Biochemist: Which surface does this minibinder cover? Its target is a TfoX N-terminal domain-containing protein from Robiginitalea.

The target sequence is MPYSKELEDRLNRMLESRHPEASKHLTVKYMFGGLAYLYKGKMSVGVVGHSLMARVPANAMEQALLRRGARPMDFTGRVMKEFVFVDPEGFRDDSEMEQWIEWGLEHARQKSAPPKRIAGK

The 63-residue starting binder is GDAEEELIEEMIAFAWGFVRQNGDTEELLRQAEEAIAQYSDELSDEEKDEFRRLVLEIIRAFQ

Predicted starting complex, target first:
Amino acid sequence: MPYSKELEDRLNRMLESRHPEASKHLTVKYMFGGLAYLYKGKMSVGVVGHSLMARVPANAMEQALLRRGARPMDFTGRVMKEFVFVDPEGFRDDSEMEQWIEWGLEHARQKSAPPKRIAGK
Amino acid sequence: GDAEEELIEEMIAFAWGFVRQNGDTEELLRQAEEAIAQYSDELSDEEKDEFRRLVLEIIRAFQ
């Protein structure tokens, strides 16, 4: 397997135990040997080798990139917005991994939310 | 639409992650065509071509 099964299992356990409602709406896609976790069809977190990939809300990107092991996605002289690549030192503790999960799910919820409207209120 | 643009961003992010971890650009090219085939119903011909171009940019940037 080109991705860490241990990391997948750990991620699944945390999603199921700490985010049971989100887990009911997650689907997983295999891409380039990694796993993309889609909340209501929108990318939230993923596994690439031994690292996490996380979506992060725009207003949290600056603080996210200051965290241990966090790196921007900037392969072509452009920075892919609201993506962070996280090496293993950035999620050694469950509280650290939980923060990446929370940011990923928050981003996916924002992307899956309908536009605001005043209908019926 | 927005769903197709998001799929391309995801595919590119994972393609970059793959080559960054493995360095195998020939395998990246092979997997790029496999991904296009796998998600063909969600991608226009123009989006498939754009993804191919971005994969080549990834390879160039990696080298």

Structural biologist: It covers a set of strands and their adjoining loops, rich in methionine and phenylalanine and bordered by lysines and arginines. The binder's first helix lies across the strands, while its second and third helices meet the loops bearing target Phe32 and Phe75. All the structures here are models, and the binding outcomes are predictions drawn from them rather than measurements. Each mutant is compared with the working design, meaning the best sequence so far.

Biochemist: What does F14I do in the binder's first helix?

Structural biologist: It is predicted to destabilize the complex severely. Binder Phe14 nestles among target Met31, Phe32, Gly34, Leu35, Ala36, Met43, Val48 and Met53. The mutant cannot be placed reliably on the target, so its contacts are unknown. Isoleucine is hydrophobic too, but its shorter, branched shape probably cannot fill the space occupied by a flat ring.

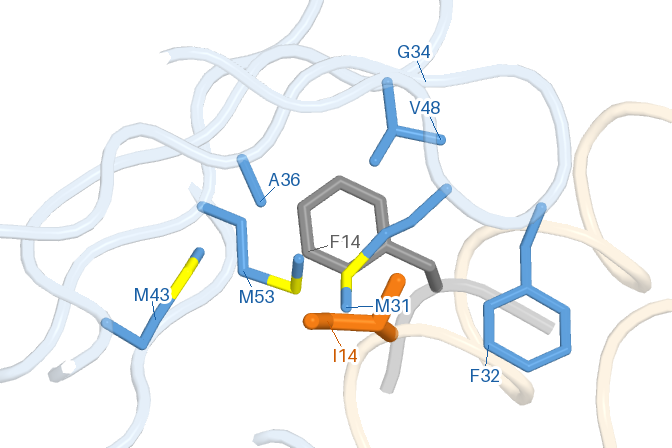
F14I, with the old side chain gray, the new one orange and target residues blue, including Met31, Phe32, Met43 and Met53. Each close-up shows one of several predicted models, with close polar atoms joined by dashes; the text counts only contacts that most of the models share.

Biochemist: And E9Q, on the same helix?

Structural biologist: Predicted stability is about the same, so the glutamate stays. Binder Glu9 forms a salt bridge with target Arg55 and rests against Met80. Neutral glutamine gives up the bridge but touches both Met80 and Phe83 of the target, which may compensate.

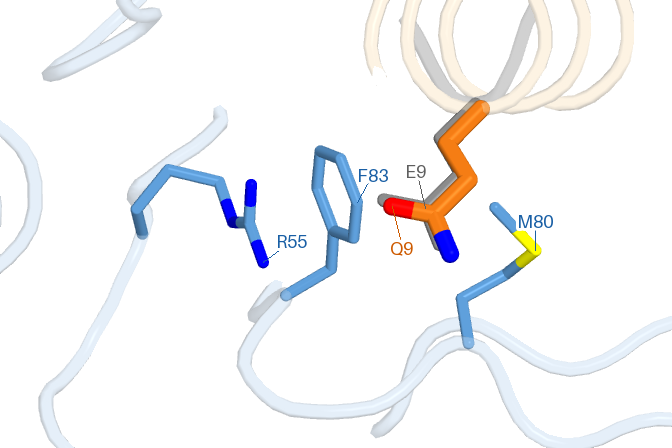
E9Q beside target Arg55, Met80 and Phe83.

Biochemist: How does F14T fare?

Structural biologist: Strong destabilization of the complex is predicted. The extensive packing of binder Phe14 has no counterpart I can describe, because the model finds no dependable binding arrangement. Threonine is small and partly polar, and would presumably leave much of that hydrophobic pocket empty.

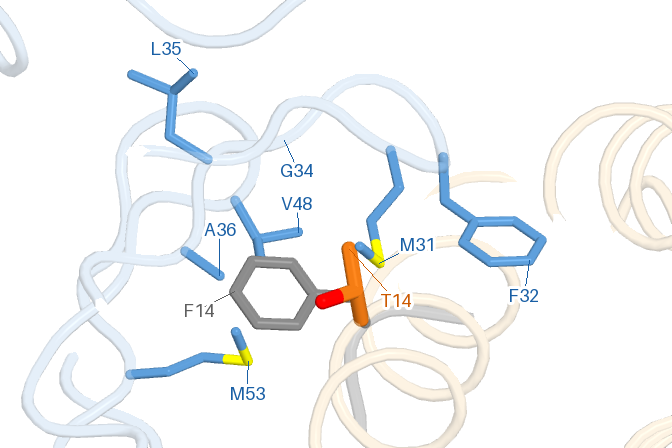
F14T amid target residues including Met31, Phe32, Leu35 and Val48.

Biochemist: What about serine there, F14S?

Structural biologist: This mutation is predicted to destabilize the complex greatly. Binder Ser14 still touches target Met31 and Phe32, but no longer reaches the rest of the pocket, including Ala36, Met43, Val48 and Met53. Contacts appear elsewhere, such as binder Met11 against target Met31, yet they seem a poor replacement for a buried ring.

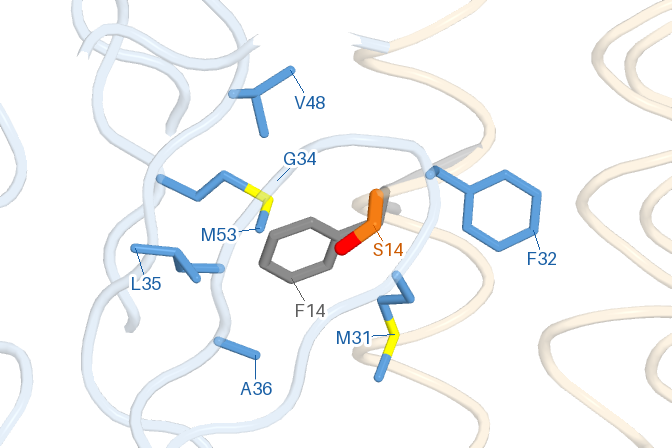
F14S with target residues including Met31, Phe32, Ala36 and Met53.

Biochemist: What happens with L7E, earlier in that helix?

Structural biologist: The complex is predicted to be about as stable as before, and the mutation is set aside. Binder Leu7 only grazes target Lys29 and Met31, and glutamate makes no lasting contact. Placing an acid near a lysine does not guarantee a salt bridge.

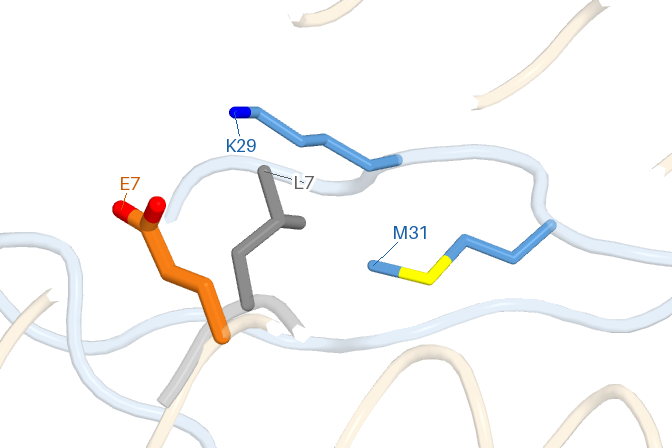
L7E near target Lys29 and Met31.

Biochemist: How does F14H compare with the working design?

Structural biologist: It is predicted to destabilize the complex, so binder Phe14 stays. Histidine preserves most of the pocket contacts and adds a hydrogen bond to the backbone of target Leu35, but loses target Val48. The penalty is milder than with isoleucine, threonine or serine. I infer that a flat ring suits this pocket, and that a larger, less polar ring suits it better.

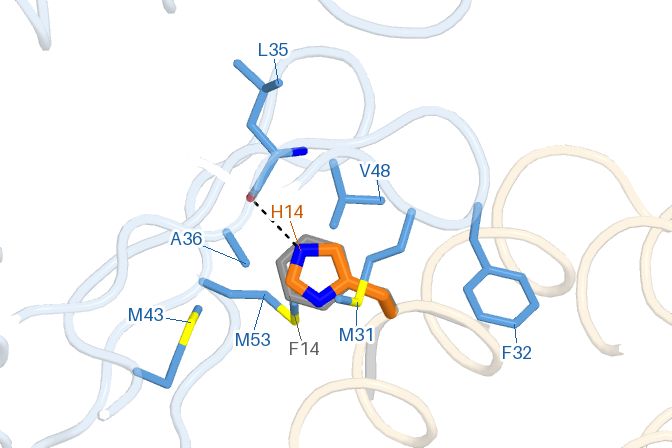
F14H among target residues including Leu35, Met43, Val48 and Met53.

Biochemist: And A3K, near the binder's amino terminus?

Structural biologist: There is no appreciable change in predicted stability, and alanine is retained. Neither side chain makes a persistent contact with the target, so the added positive charge probably just faces solvent.

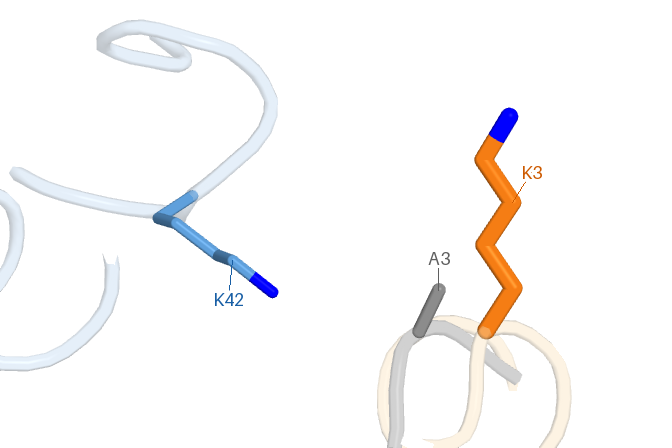
A3K with target Lys42.

Biochemist: What does L28Q do in the second helix?

Structural biologist: It is predicted to stabilize the complex substantially, and this mutant becomes the working design. Binder Leu28 lies against target Phe32, whereas glutamine only brushes it. Meanwhile, binder Gln31 gains a hydrogen bond to the backbone of target Gly33, and binder Gln38 gains one to that of target Tyr30. Binder Phe14 and Ala35 lose contact with target Phe32, and binder Glu9 shifts from target Met80 to Phe83. A polar residue here may let the helix settle differently against the loop, though the contacts do not fully explain so large a gain.

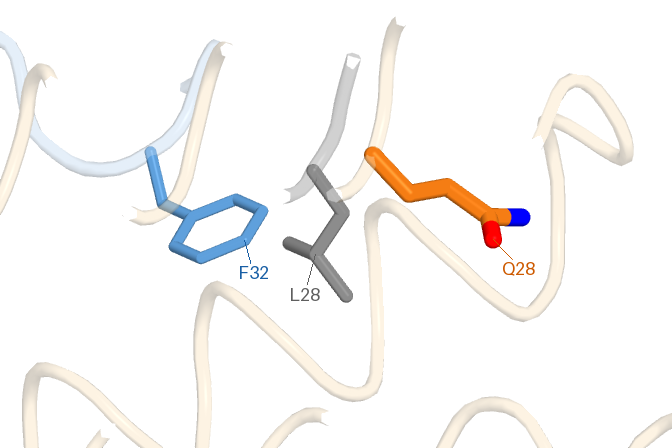
L28Q beside target Phe32.

Biochemist: With that carried forward, what about I58M in the third helix?

Structural biologist: The prediction is a destabilized complex. Both isoleucine and methionine touch target Phe75, but in the mutant binder Leu54 loses that ring, and binder Glu57 loses a hydrogen bond to target Thr76. The longer, more flexible side chain may disturb how its neighbors meet the loop.

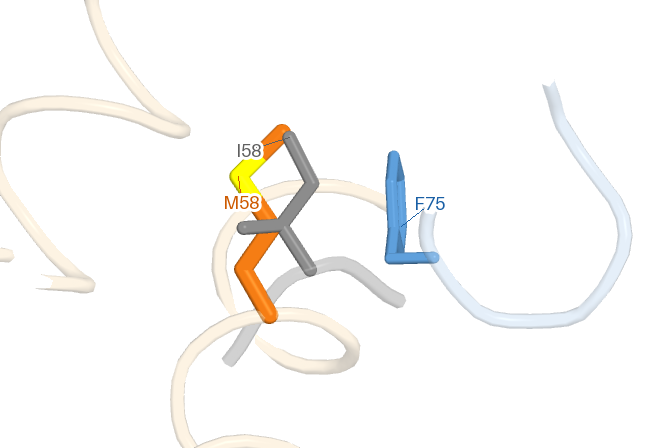
I58M next to target Phe75.

Biochemist: And V55W, about a turn away?

Structural biologist: That is predicted to destabilize the complex sharply. Binder Val55 touches target Phe32, as does the tryptophan, but the surroundings rearrange. Binder Phe14 and Ala35 regain that ring while Ala32 loses it, and the hydrogen bond from binder Gln31 to target Gly33 disappears. The bulky indole probably crowds the space between the helices where the target loop sits.

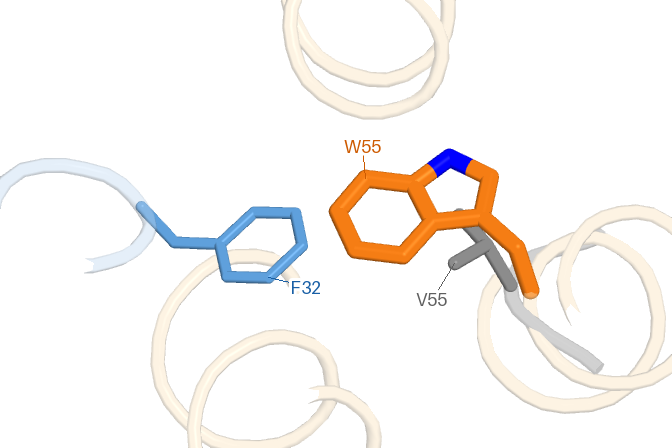
V55W alongside target Phe32.

Biochemist: What is the outcome for I58W?

Structural biologist: A large destabilization is predicted, so binder Ile58 remains. Tryptophan keeps the contact with target Phe75, but binder Leu54 and Glu57 both lose theirs. New salt bridges, from binder Glu10 to target Arg55 and binder Glu50 to target Arg78, do not rescue it. Together with the methionine mutant, this suggests that compact isoleucine leaves room for its neighbors to share the ring.

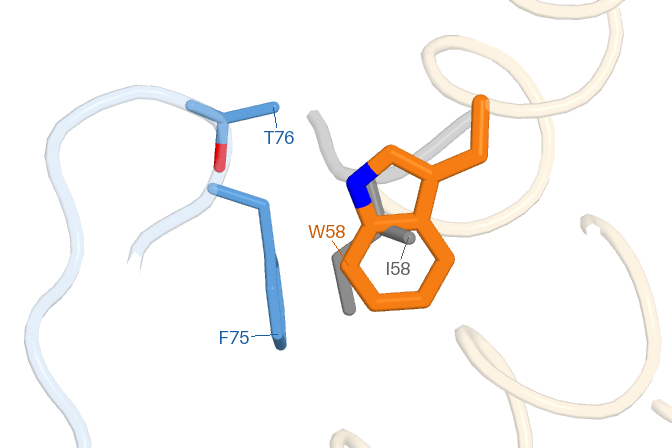
I58W with target Phe75 and Thr76.

Biochemist: Back on the first helix, how does E10I do?

Structural biologist: It is predicted to stabilize the complex and joins L28Q in the working design. Binder Glu10 holds a charged group beside target Met31 and Met43. Isoleucine keeps both contacts and adds target Leu38, plausibly a better match for this nonpolar patch. Nearby, binder Glu6 trades its salt bridge with target Lys42 for packing against it and a hydrogen bond to the target's Met43 backbone. The gain comes despite binder Gln31 losing its bond to target Gly33.

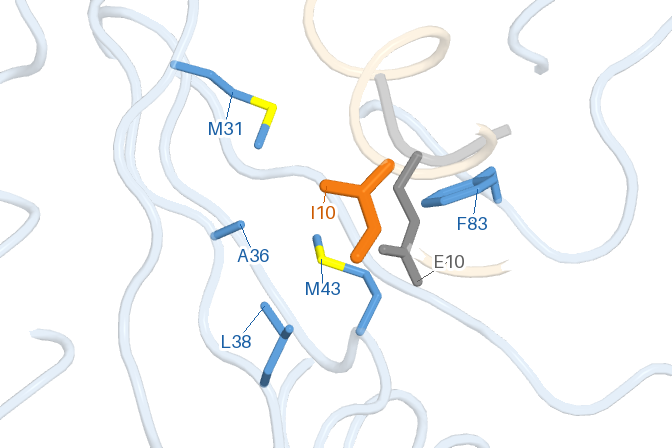
E10I among target Met31, Ala36, Leu38, Met43 and Phe83.

Biochemist: What about E42Q, toward the end of the second helix?

Structural biologist: Predicted stability hardly moves, and the mutation is not kept. Binder Glu42 pairs with target Lys29, while glutamine makes only glancing contact. Salt bridges at the edge of an interface often contribute little, since water solvates the separated charges well, and that may apply here.

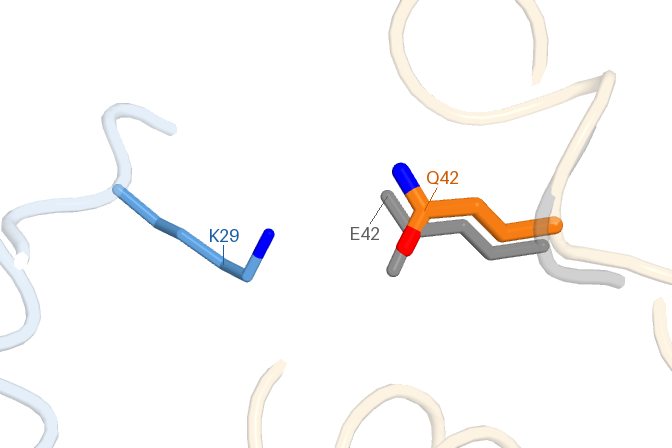
E42Q near target Lys29.

Biochemist: And A15Q, in the first helix?

Structural biologist: This one is predicted to destabilize the complex. Binder Ala15 sits against target Phe32, and glutamine, although larger, scarcely touches it. Binder Phe18 and Ala32 lose their contacts with that ring too. Alanine's small methyl group probably leaves the room the ring needs to tuck in, and it stays in the working design.

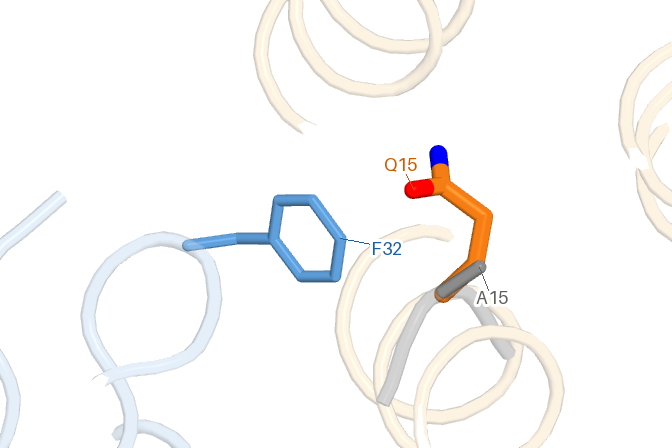
A15Q beside target Phe32.

Biochemist: What does E47A do in the third helix?

Structural biologist: Stabilization of the complex is predicted, and the mutation is carried forward. Neither binder Glu47 nor the alanine steadily touches the target, so the contacts do not explain it. Alanine favors helices and removes a charge from an acidic stretch, which might help the binder hold its shape, but that is conjecture.

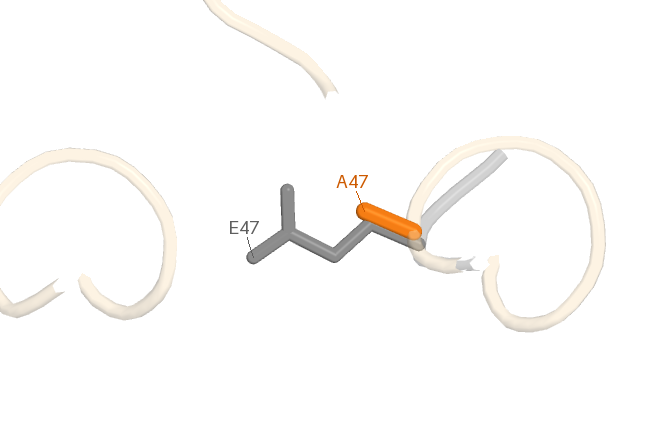
E47A, with no target residue close enough to be drawn.

Biochemist: How about Q31E, in the second helix?

Structural biologist: It leaves predicted stability essentially unchanged, so glutamine stays. Binder Gln31 leans on target Phe32, and the similarly shaped glutamate does likewise. The working design already lacks the hydrogen bond to target Gly33, so there may be little to lose by replacing the amide.

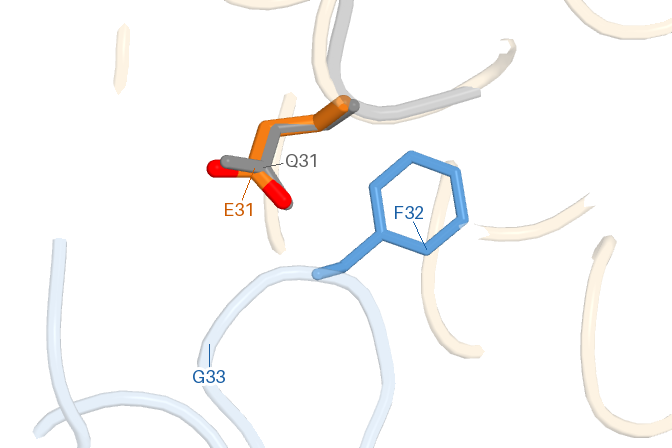
Q31E with target Phe32 and Gly33.

Biochemist: And E6D, in the first helix?

Structural biologist: It is predicted neither to stabilize nor to destabilize the complex appreciably, and is not adopted. Binder Glu6 touches target Lys42, hydrogen bonds to the Met43 backbone and forms a salt bridge with Lys111. The shorter aspartate exchanges these for a salt bridge with target Lys42. This charged rim seems to accept either arrangement.

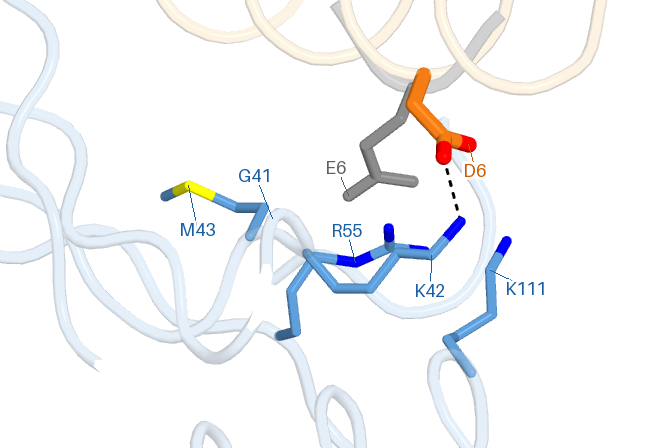
E6D near target Gly41, Lys42, Met43, Arg55 and Lys111.

Biochemist: Which design comes out best overall?

Structural biologist: The one carrying L28Q+E10I+E47A. Its interface is modeled with confidence, and its complex is predicted to be far more stable than the starting one.

Its sequence is GDAEEELIEIMIAFAWGFVRQNGDTEEQLRQAEEAIAQYSDELSDEAKDEFRRLVLEIIRAFQ

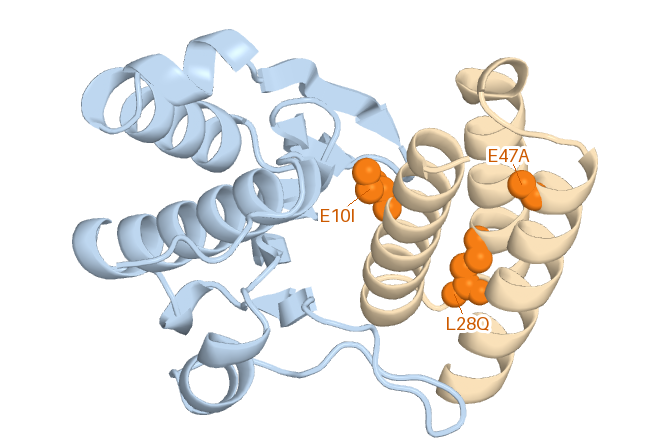
The whole final complex, with the target pale blue, the binder pale orange and the side chains of L28Q+E10I+E47A as orange spheres.

Biochemist: So what does this target want from a binder?

Structural biologist: The predictions favor a hydrophobic face on the first helix. At its center, binder Phe14 fills the pocket around target Met31, Ala36, Val48 and Met53, where every smaller or more polar replacement tried fares worse. Beside it, binder position 10 prefers isoleucine to glutamate against target Met31, Leu38 and Met43.

They also favor leaving room for the target's own rings. Target Phe32 is received by small binder residues, Ala15, Ala32 and Ala35, along with aromatic Phe18 and Phe51. Target Phe75 meets binder Ile12, Trp16, Leu54 and Ile58, among others. The longer or bulkier side chains tried at binder positions 15, 55 and 58 are all predicted to weaken binding and are best avoided.

Farther out, the models prefer glutamine to leucine at binder position 28 and alanine to glutamate at 47, for less certain reasons. The mutations at binder positions 3, 6, 7, 9, 31 and 42 matter little. The predictions therefore favor preserving the close fit around the aromatic rings over preserving any single salt bridge at the rim.